# Reshaping a nanobody against a molybdopterin synthase sulfur carrier subunit

The target was the molybdopterin synthase sulfur carrier subunit of Hoyosella rhizosphaerae: MRLVDDVTVTVRFFAAACRAAGAAEELVTVSEGTLLGELVDSLSVRSDELSRVLSRCQFLVDEEAVSNHDVVLRPGCTVDALPPFAGG

The starting binder was a nanobody (VHH): QVQLVESGGGLVQAGGSLRLSCAASGSSEIPLLVGWYRQAPGKQRELVATILLDTDTRYADSVKGRFTISRDNAKNTVYLQMNSLKPEDTAVYYCRHLYLDGNTLTAYWGQGTQVTVSS

The site combined a target strand, around T29 to S31, with a helix bearing E38, D41, S42 and V45. The binder's CDR3 paired with the strand through L105 and A107, while its R96 formed a salt bridge with target E38. CDR1 and CDR2 laid leucines against the helix, and framework Y37 rested on L35 in a target loop. Numbering is sequential along each chain and follows no antibody scheme.

All structures and binding outcomes here were computed, not measured.

## Trial 1

S28->T in CDR1, with L53->G and R58->K in CDR2, increased predicted affinity, and all three were carried forward. Lysine preserved the salt bridge to target D41, glycine gave up the contact with target V45, and position 28 had no steady partner before or after. Elsewhere, binder L105 gained target L39, while binder R96 lost its packing against target E38. These contacts did not readily explain the gain.

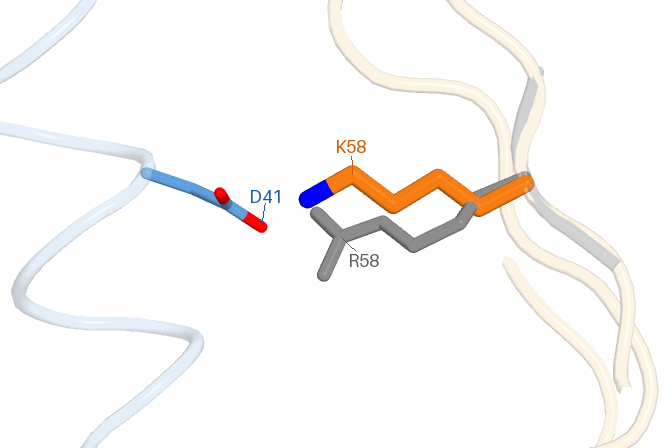
R58->K beside target D41, with the old side chain gray, the new one orange and the target blue. Here and below, any dashes link polar atoms that lie close in one sampled model; the description keeps to bonds found in a majority of the models.

## Trial 2

R96->M and Y108->H, both in CDR3, came out far behind the best design so far in the prediction. No reliable binding pose emerged. Y108 had only brushed target R2, whereas R96 had bridged to target E38 and hydrogen-bonded to the target's G33 backbone. Methionine can replace neither interaction, making it the likelier cause.

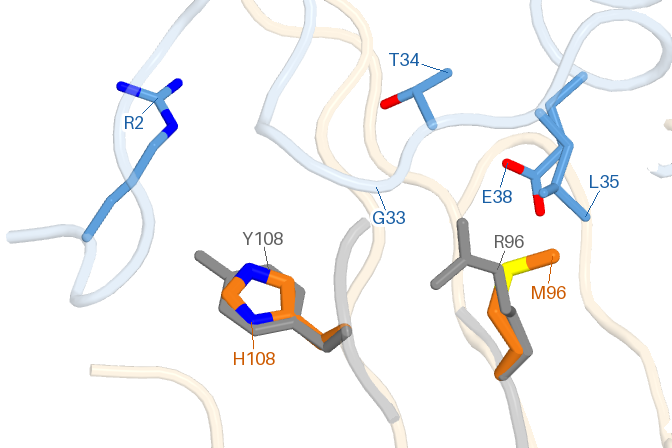
R96->M and Y108->H overlaid on the earlier pose, near target R2, G33 and E38.

## Trial 3

The CDR3 pair T104->A and T106->R outperformed the best design so far in silico and was kept. Alanine still sat against target T29. Where T106 had grazed target S31, arginine made a salt bridge with target D6, a plausible benefit of its length and charge. Binder L105 also gained a hydrogen bond to target S31, while binder N103 lost its backbone pairing with target T29.

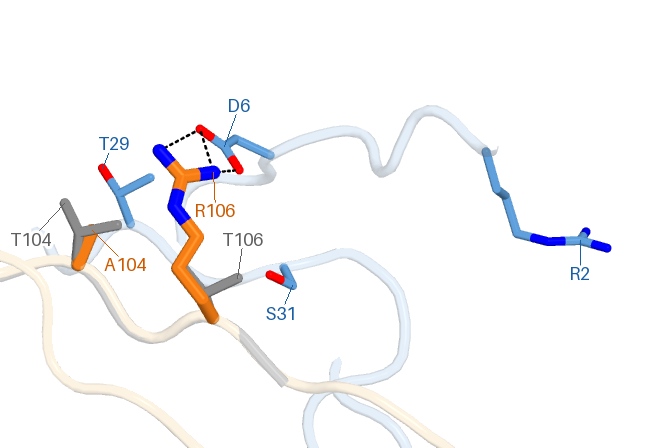
T104->A and T106->R with target R2, D6, T29 and S31.

## Trial 4

With L98->K and L105->F in CDR3, predicted affinity decreased sharply. The variant could not be placed with confidence. L98 had leaned on target E38, and L105 had nestled among target V30, L39 and S42. A rigid ring may have fitted that space poorly, and any attraction between lysine and the acidic helix was not enough to rescue the pair.

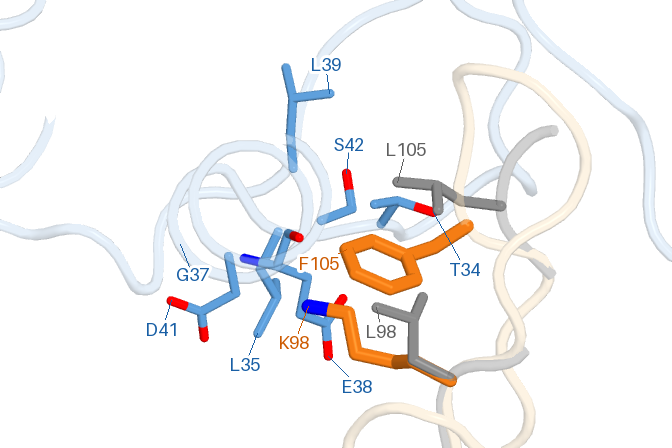
L98->K and L105->F superimposed on the earlier pose, near target E38, L39 and S42.

## Trial 5

L52->I in CDR2, with L98->V and L105->P in CDR3, heavily underperformed in silico. There was no convincing complex to inspect. L52 and L98 had both touched the target helix, but proline was my main suspect: L105 had paired its backbone with target T29 and S31, and proline lacks the amide hydrogen that such pairing uses.

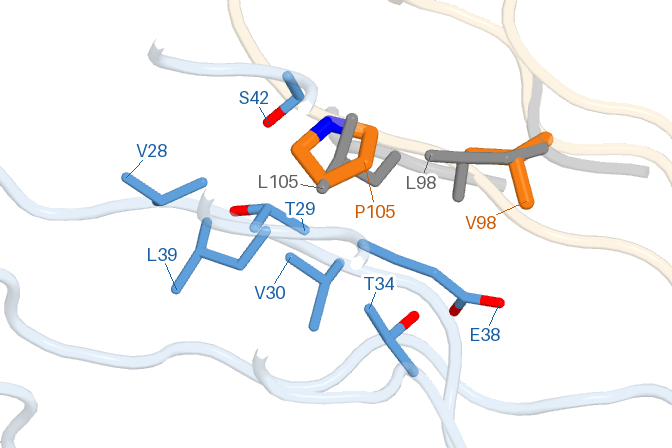
L105->P and L98->V with target T29, V30, E38 and S42.

## Trial 6

L52->N and L105->M were expected to reduce affinity greatly. The binding geometry became uncertain. Asparagine put a polar amide where leucine had covered target D41 and V45, and methionine put a more flexible chain beside the target strand. Either could have loosened the packing.

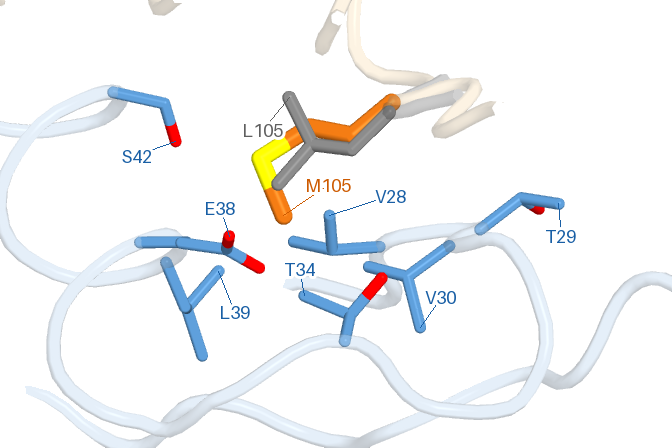
L105->M among target residues including V30, L39 and S42.

## Trial 7

L32->F in CDR1 and L98->G in CDR3 came out far ahead in the prediction, becoming the best design so far. Phenylalanine kept target S42 and V45 and added D41. Glycine gave up target E38, which binder L33 now contacted, and binder Q1 reached target L3. Binder L105 exchanged target L39 and S42 for T34 and lost its extra hydrogen bond to target S31. Removing one side chain while enlarging another may have let the loops settle differently around the helix.

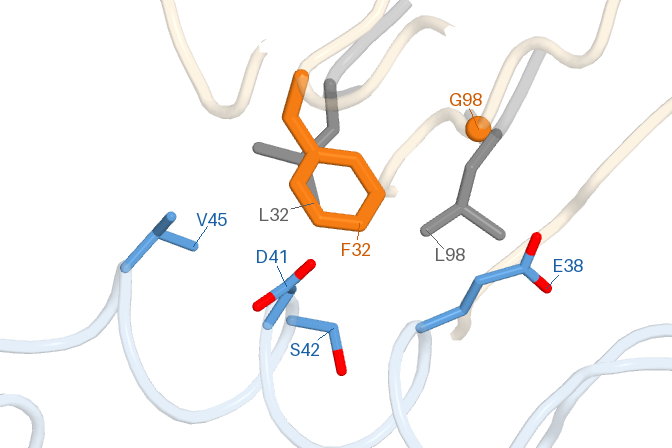
L32->F and L98->G with target E38, D41, S42 and V45.

## Trial 8

F32->M in CDR1 and N103->L in CDR3 produced a large decrease in predicted affinity. Methionine held target V45 but lost D41 and S42. N103 had rested against target R46, whereas leucine only skimmed it and the neighboring strand. Binder L105 also lost target V30 and T34, so packing seemed to loosen broadly, despite a new contact between binder W109 and target L35.

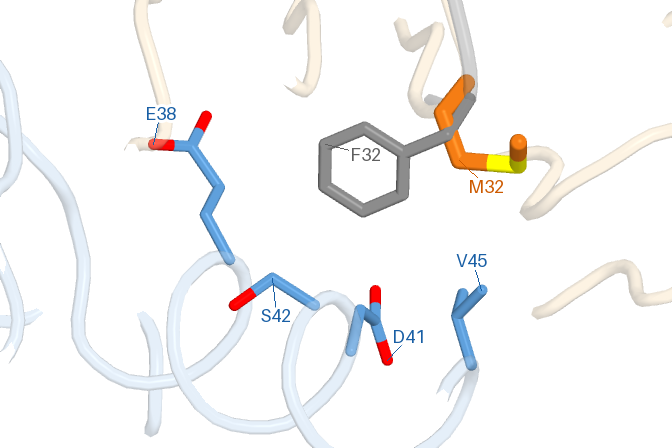
F32->M beside target E38, D41, S42 and V45.

## Trial 9

F32->L and N103->T left predicted affinity about unchanged and were not adopted. Leucine retained target S42 and V45 but not D41, threonine made only glancing contacts, and binder L105 again lost target V30 and T34. The ring thus appeared dispensable, hinting that G98 mattered in trial 7, although neither mutation was tested alone.

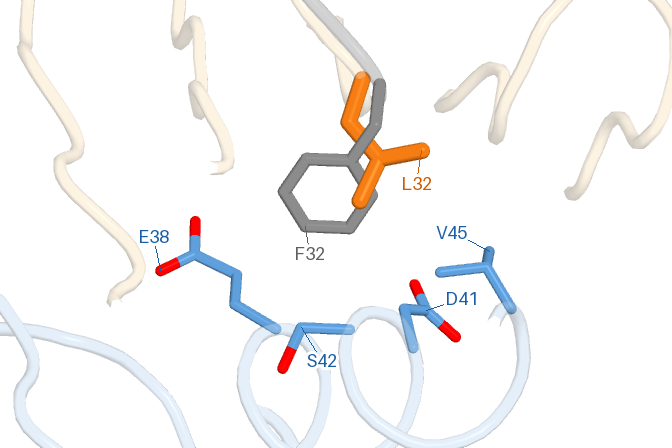
F32->L beside target E38, D41, S42 and V45.

## Trial 10

N103->R and A107->H, both in CDR3, fell far behind in the prediction. No trustworthy pose remained. Arginine may have been repelled by target R46, the asparagine's former partner. Histidine added bulk where alanine had made a backbone hydrogen bond to target S31, possibly disturbing that close approach.

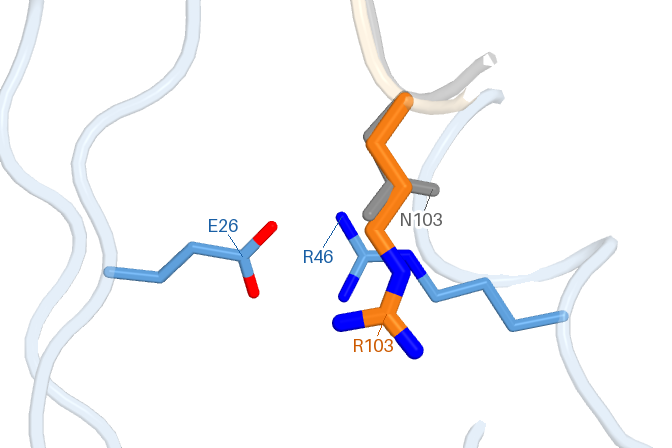
N103->R with target E26 and R46.

## Trial 11

L33->V in CDR1 and L52->I in CDR2 underperformed by a wide margin in silico. The shorter valine lost target E38 and scarcely reached D41, while isoleucine kept target D41 but lost V45. Binder Q1 also left target L3. Both replacements branch close to the backbone, suggesting that leucine's shape mattered beyond its hydrophobicity.

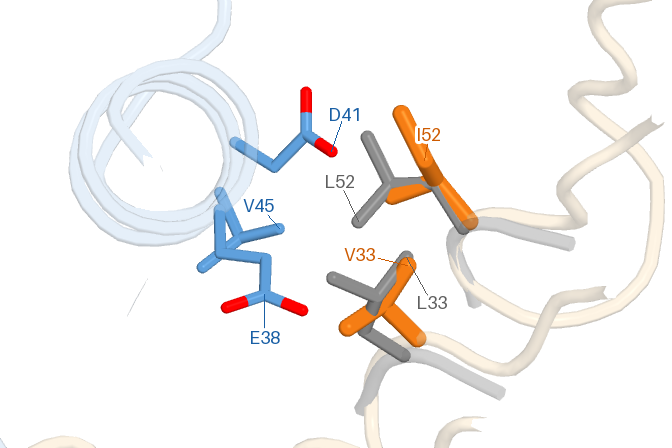
L33->V and L52->I with target E38, D41 and V45.

## Trial 12

Predicted affinity decreased steeply with A104->R and A107->S in CDR3. The complex was too uncertain to interpret. The alanines had met target T29 and S31, respectively, so a long charged chain or an added hydroxyl may have upset the fit along the strand.

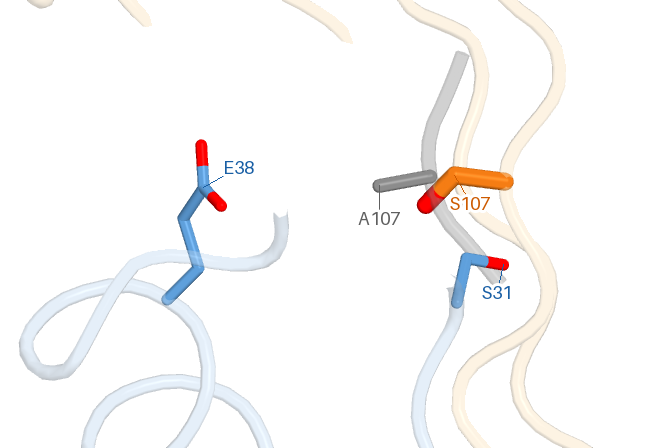
A107->S near target S31 and E38.

## Trial 13

F32->I in CDR1 and A107->E in CDR3 were expected to reduce affinity substantially. The binder found no well-defined position. Isoleucine may have covered the target helix less well than the ring had, and glutamate would have brought negative charge toward a surface already carrying target E38.

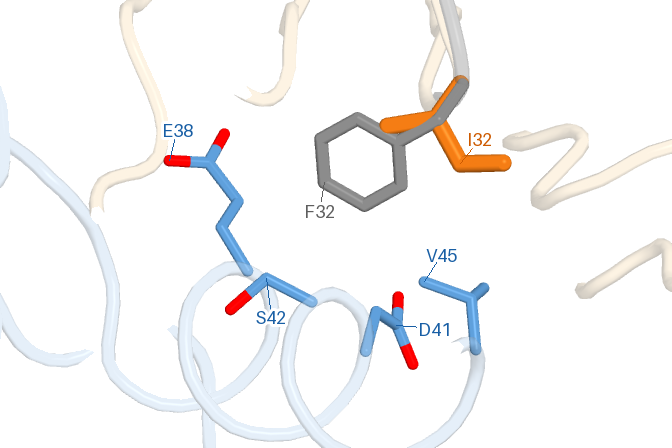
F32->I laid onto the earlier pose, with target E38, D41, S42 and V45.

## Trial 14

The CDR3 mutations R96->K and L100->Q came out far behind in the prediction, with no dependable pose. Lysine kept the charge but may have been unable to engage target E38 and the G33 backbone together, as arginine's broad guanidinium had. L100 had only lightly touched target S42 and V45, though its replacement could also have contributed.

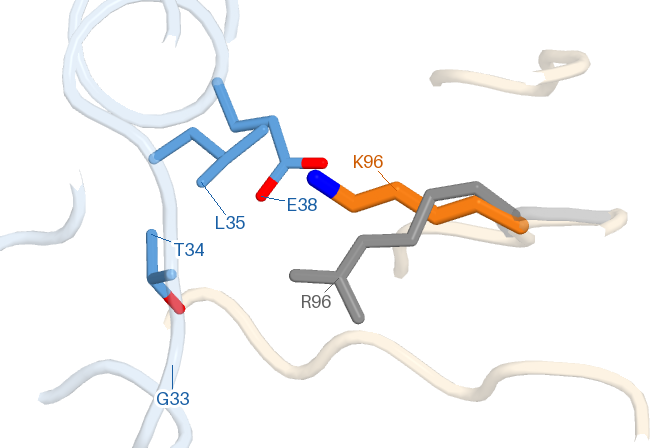
R96->K overlaid on the earlier pose, with target G33, T34, L35 and E38.

## Trial 15

Together, L52->N, L105->Y and A107->L strongly underperformed in silico. Their new contacts could not be assigned reliably. L105 had fitted against target V30, T34 and E38, with A107 beside target S31, so enlarging both may have crowded the strand. Asparagine again removed a hydrophobic partner for target V45.

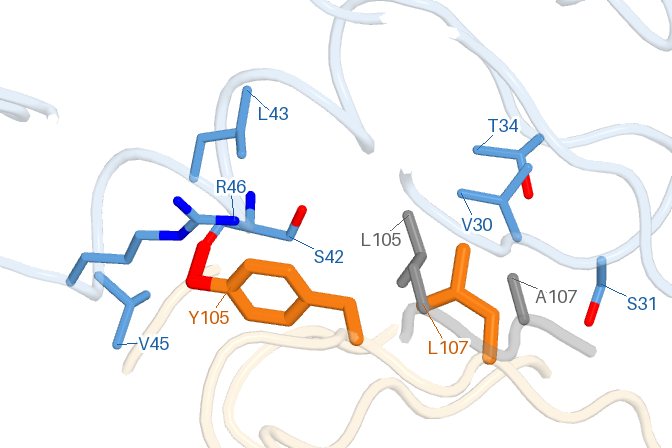
L105->Y and A107->L near target V30, S31, T34 and S42.

## Trial 16

R96->T and A107->Y greatly decreased predicted affinity and left the docking unresolved. Threonine lacks the reach and charge that arginine had offered target E38, while tyrosine may have been too large beside target S31. Either could account for the result.

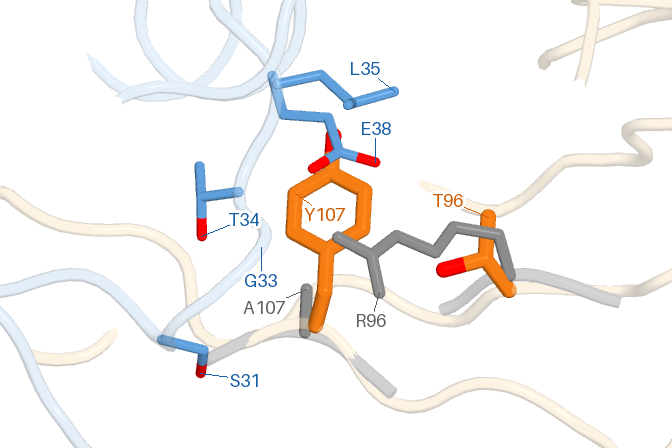
R96->T and A107->Y placed on the earlier pose, near target S31, G33 and E38.

## Trial 17

L52->Y in CDR2 and A104->T in CDR3 finished far behind in the prediction. No credible arrangement emerged. Threonine at 104 had contacted target T29 in earlier designs, so I suspected the tyrosine more, as it had to fit where leucine had met target D41 and V45.

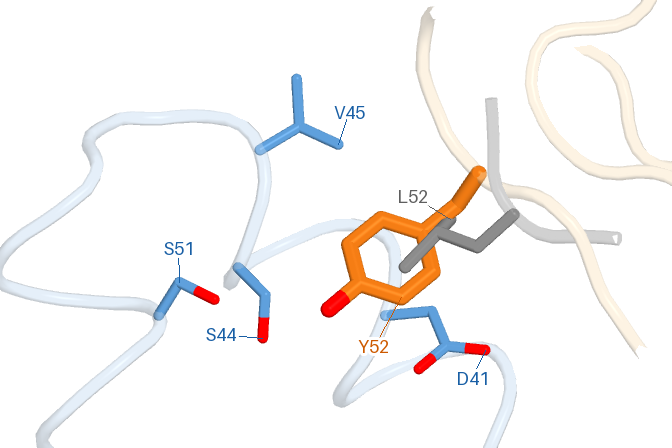
L52->Y with target D41, S44, V45 and S51.

## Trial 18

L52->H, R96->T and N103->Y were expected to reduce affinity severely. The binder's placement was again doubtful. The replaced residues had engaged target V45, E38 and R46, respectively, so several holds on the helix changed at once and their effects could not be separated.

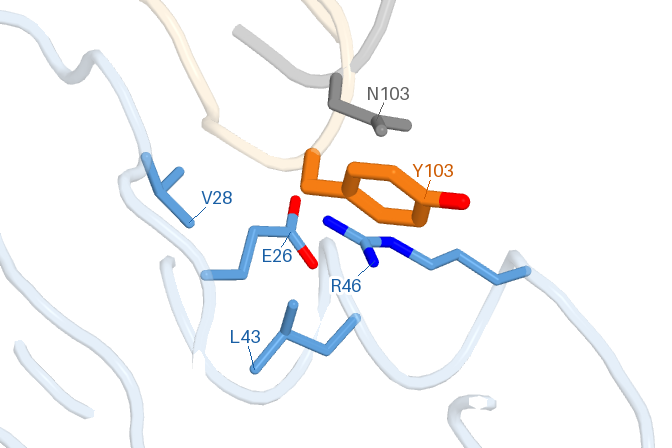
N103->Y superimposed on the earlier pose, with target E26, V28, L43 and R46.

## Trial 19

F32->L, K58->R and R106->H, one in each CDR, performed about level with the best design so far in silico and were not kept. Positions 32 and 58 both lost target D41, and histidine replaced the salt bridge to target D6 with a hydrogen bond. Binder L105 traded target V30 and T34 for S42, and binder Q1 lost target L3. The contacts did not explain why these losses cost so little.

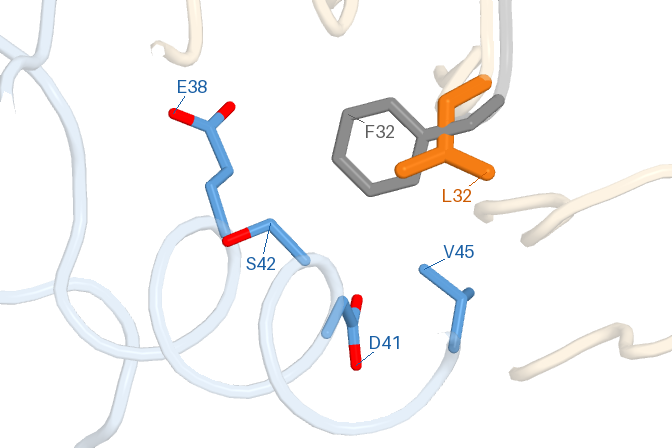
F32->L with target E38, D41, S42 and V45.

## The final design

The best design overall came from trial 7: QVQLVESGGGLVQAGGSLRLSCAASGSTEIPFLVGWYRQAPGKQRELVATILGDTDTKYADSVKGRFTISRDNAKNTVYLQMNSLKPEDTAVYYCRHGYLDGNALRAYWGQGTQVTVSS

It carried S28->T, L32->F, L53->G, R58->K, L98->G, T104->A and T106->R. It came out far ahead of the start in the prediction, with moderate confidence in the modelled interface.

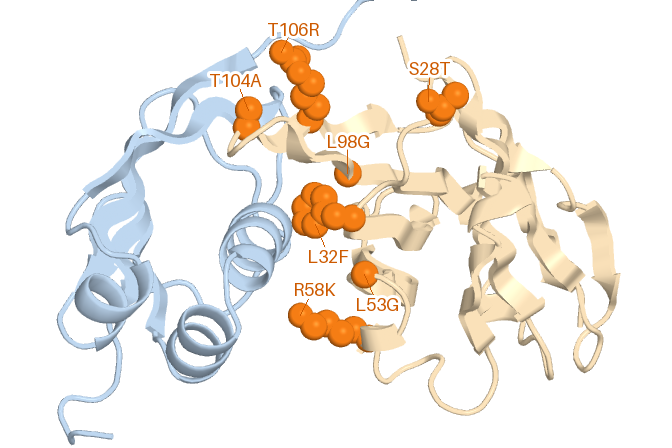
The final complex, with the target pale blue, the binder pale orange and side chains that differ from the start as orange spheres.

## What this target wants from a binder

Because mutations always came in groups, preferences at single positions remain inferences. Along the target's T29 to S31 strand, the predictions favored CDR3 backbone pairing, with leucine at binder position 105 and small alanines at 104 and 107. Against the target helix, they favored binder leucines at 33 and 52, phenylalanine or leucine at 32, and glycine at 98.

The target's acidic residues were best met, in the predictions, by positive partners: binder R96 for target E38, binder K58 for target D41 and binder R106 for target D6. Every variant lacking R96 fell far behind, whereas the other two salt bridges appeared more negotiable.

The predictions argued against replacing binder L52, R96, L105 or A107, even with chemically similar residues. They particularly disfavored variants that put proline at 105 or added bulk at 105 or 107, where the binder lay close against the target strand.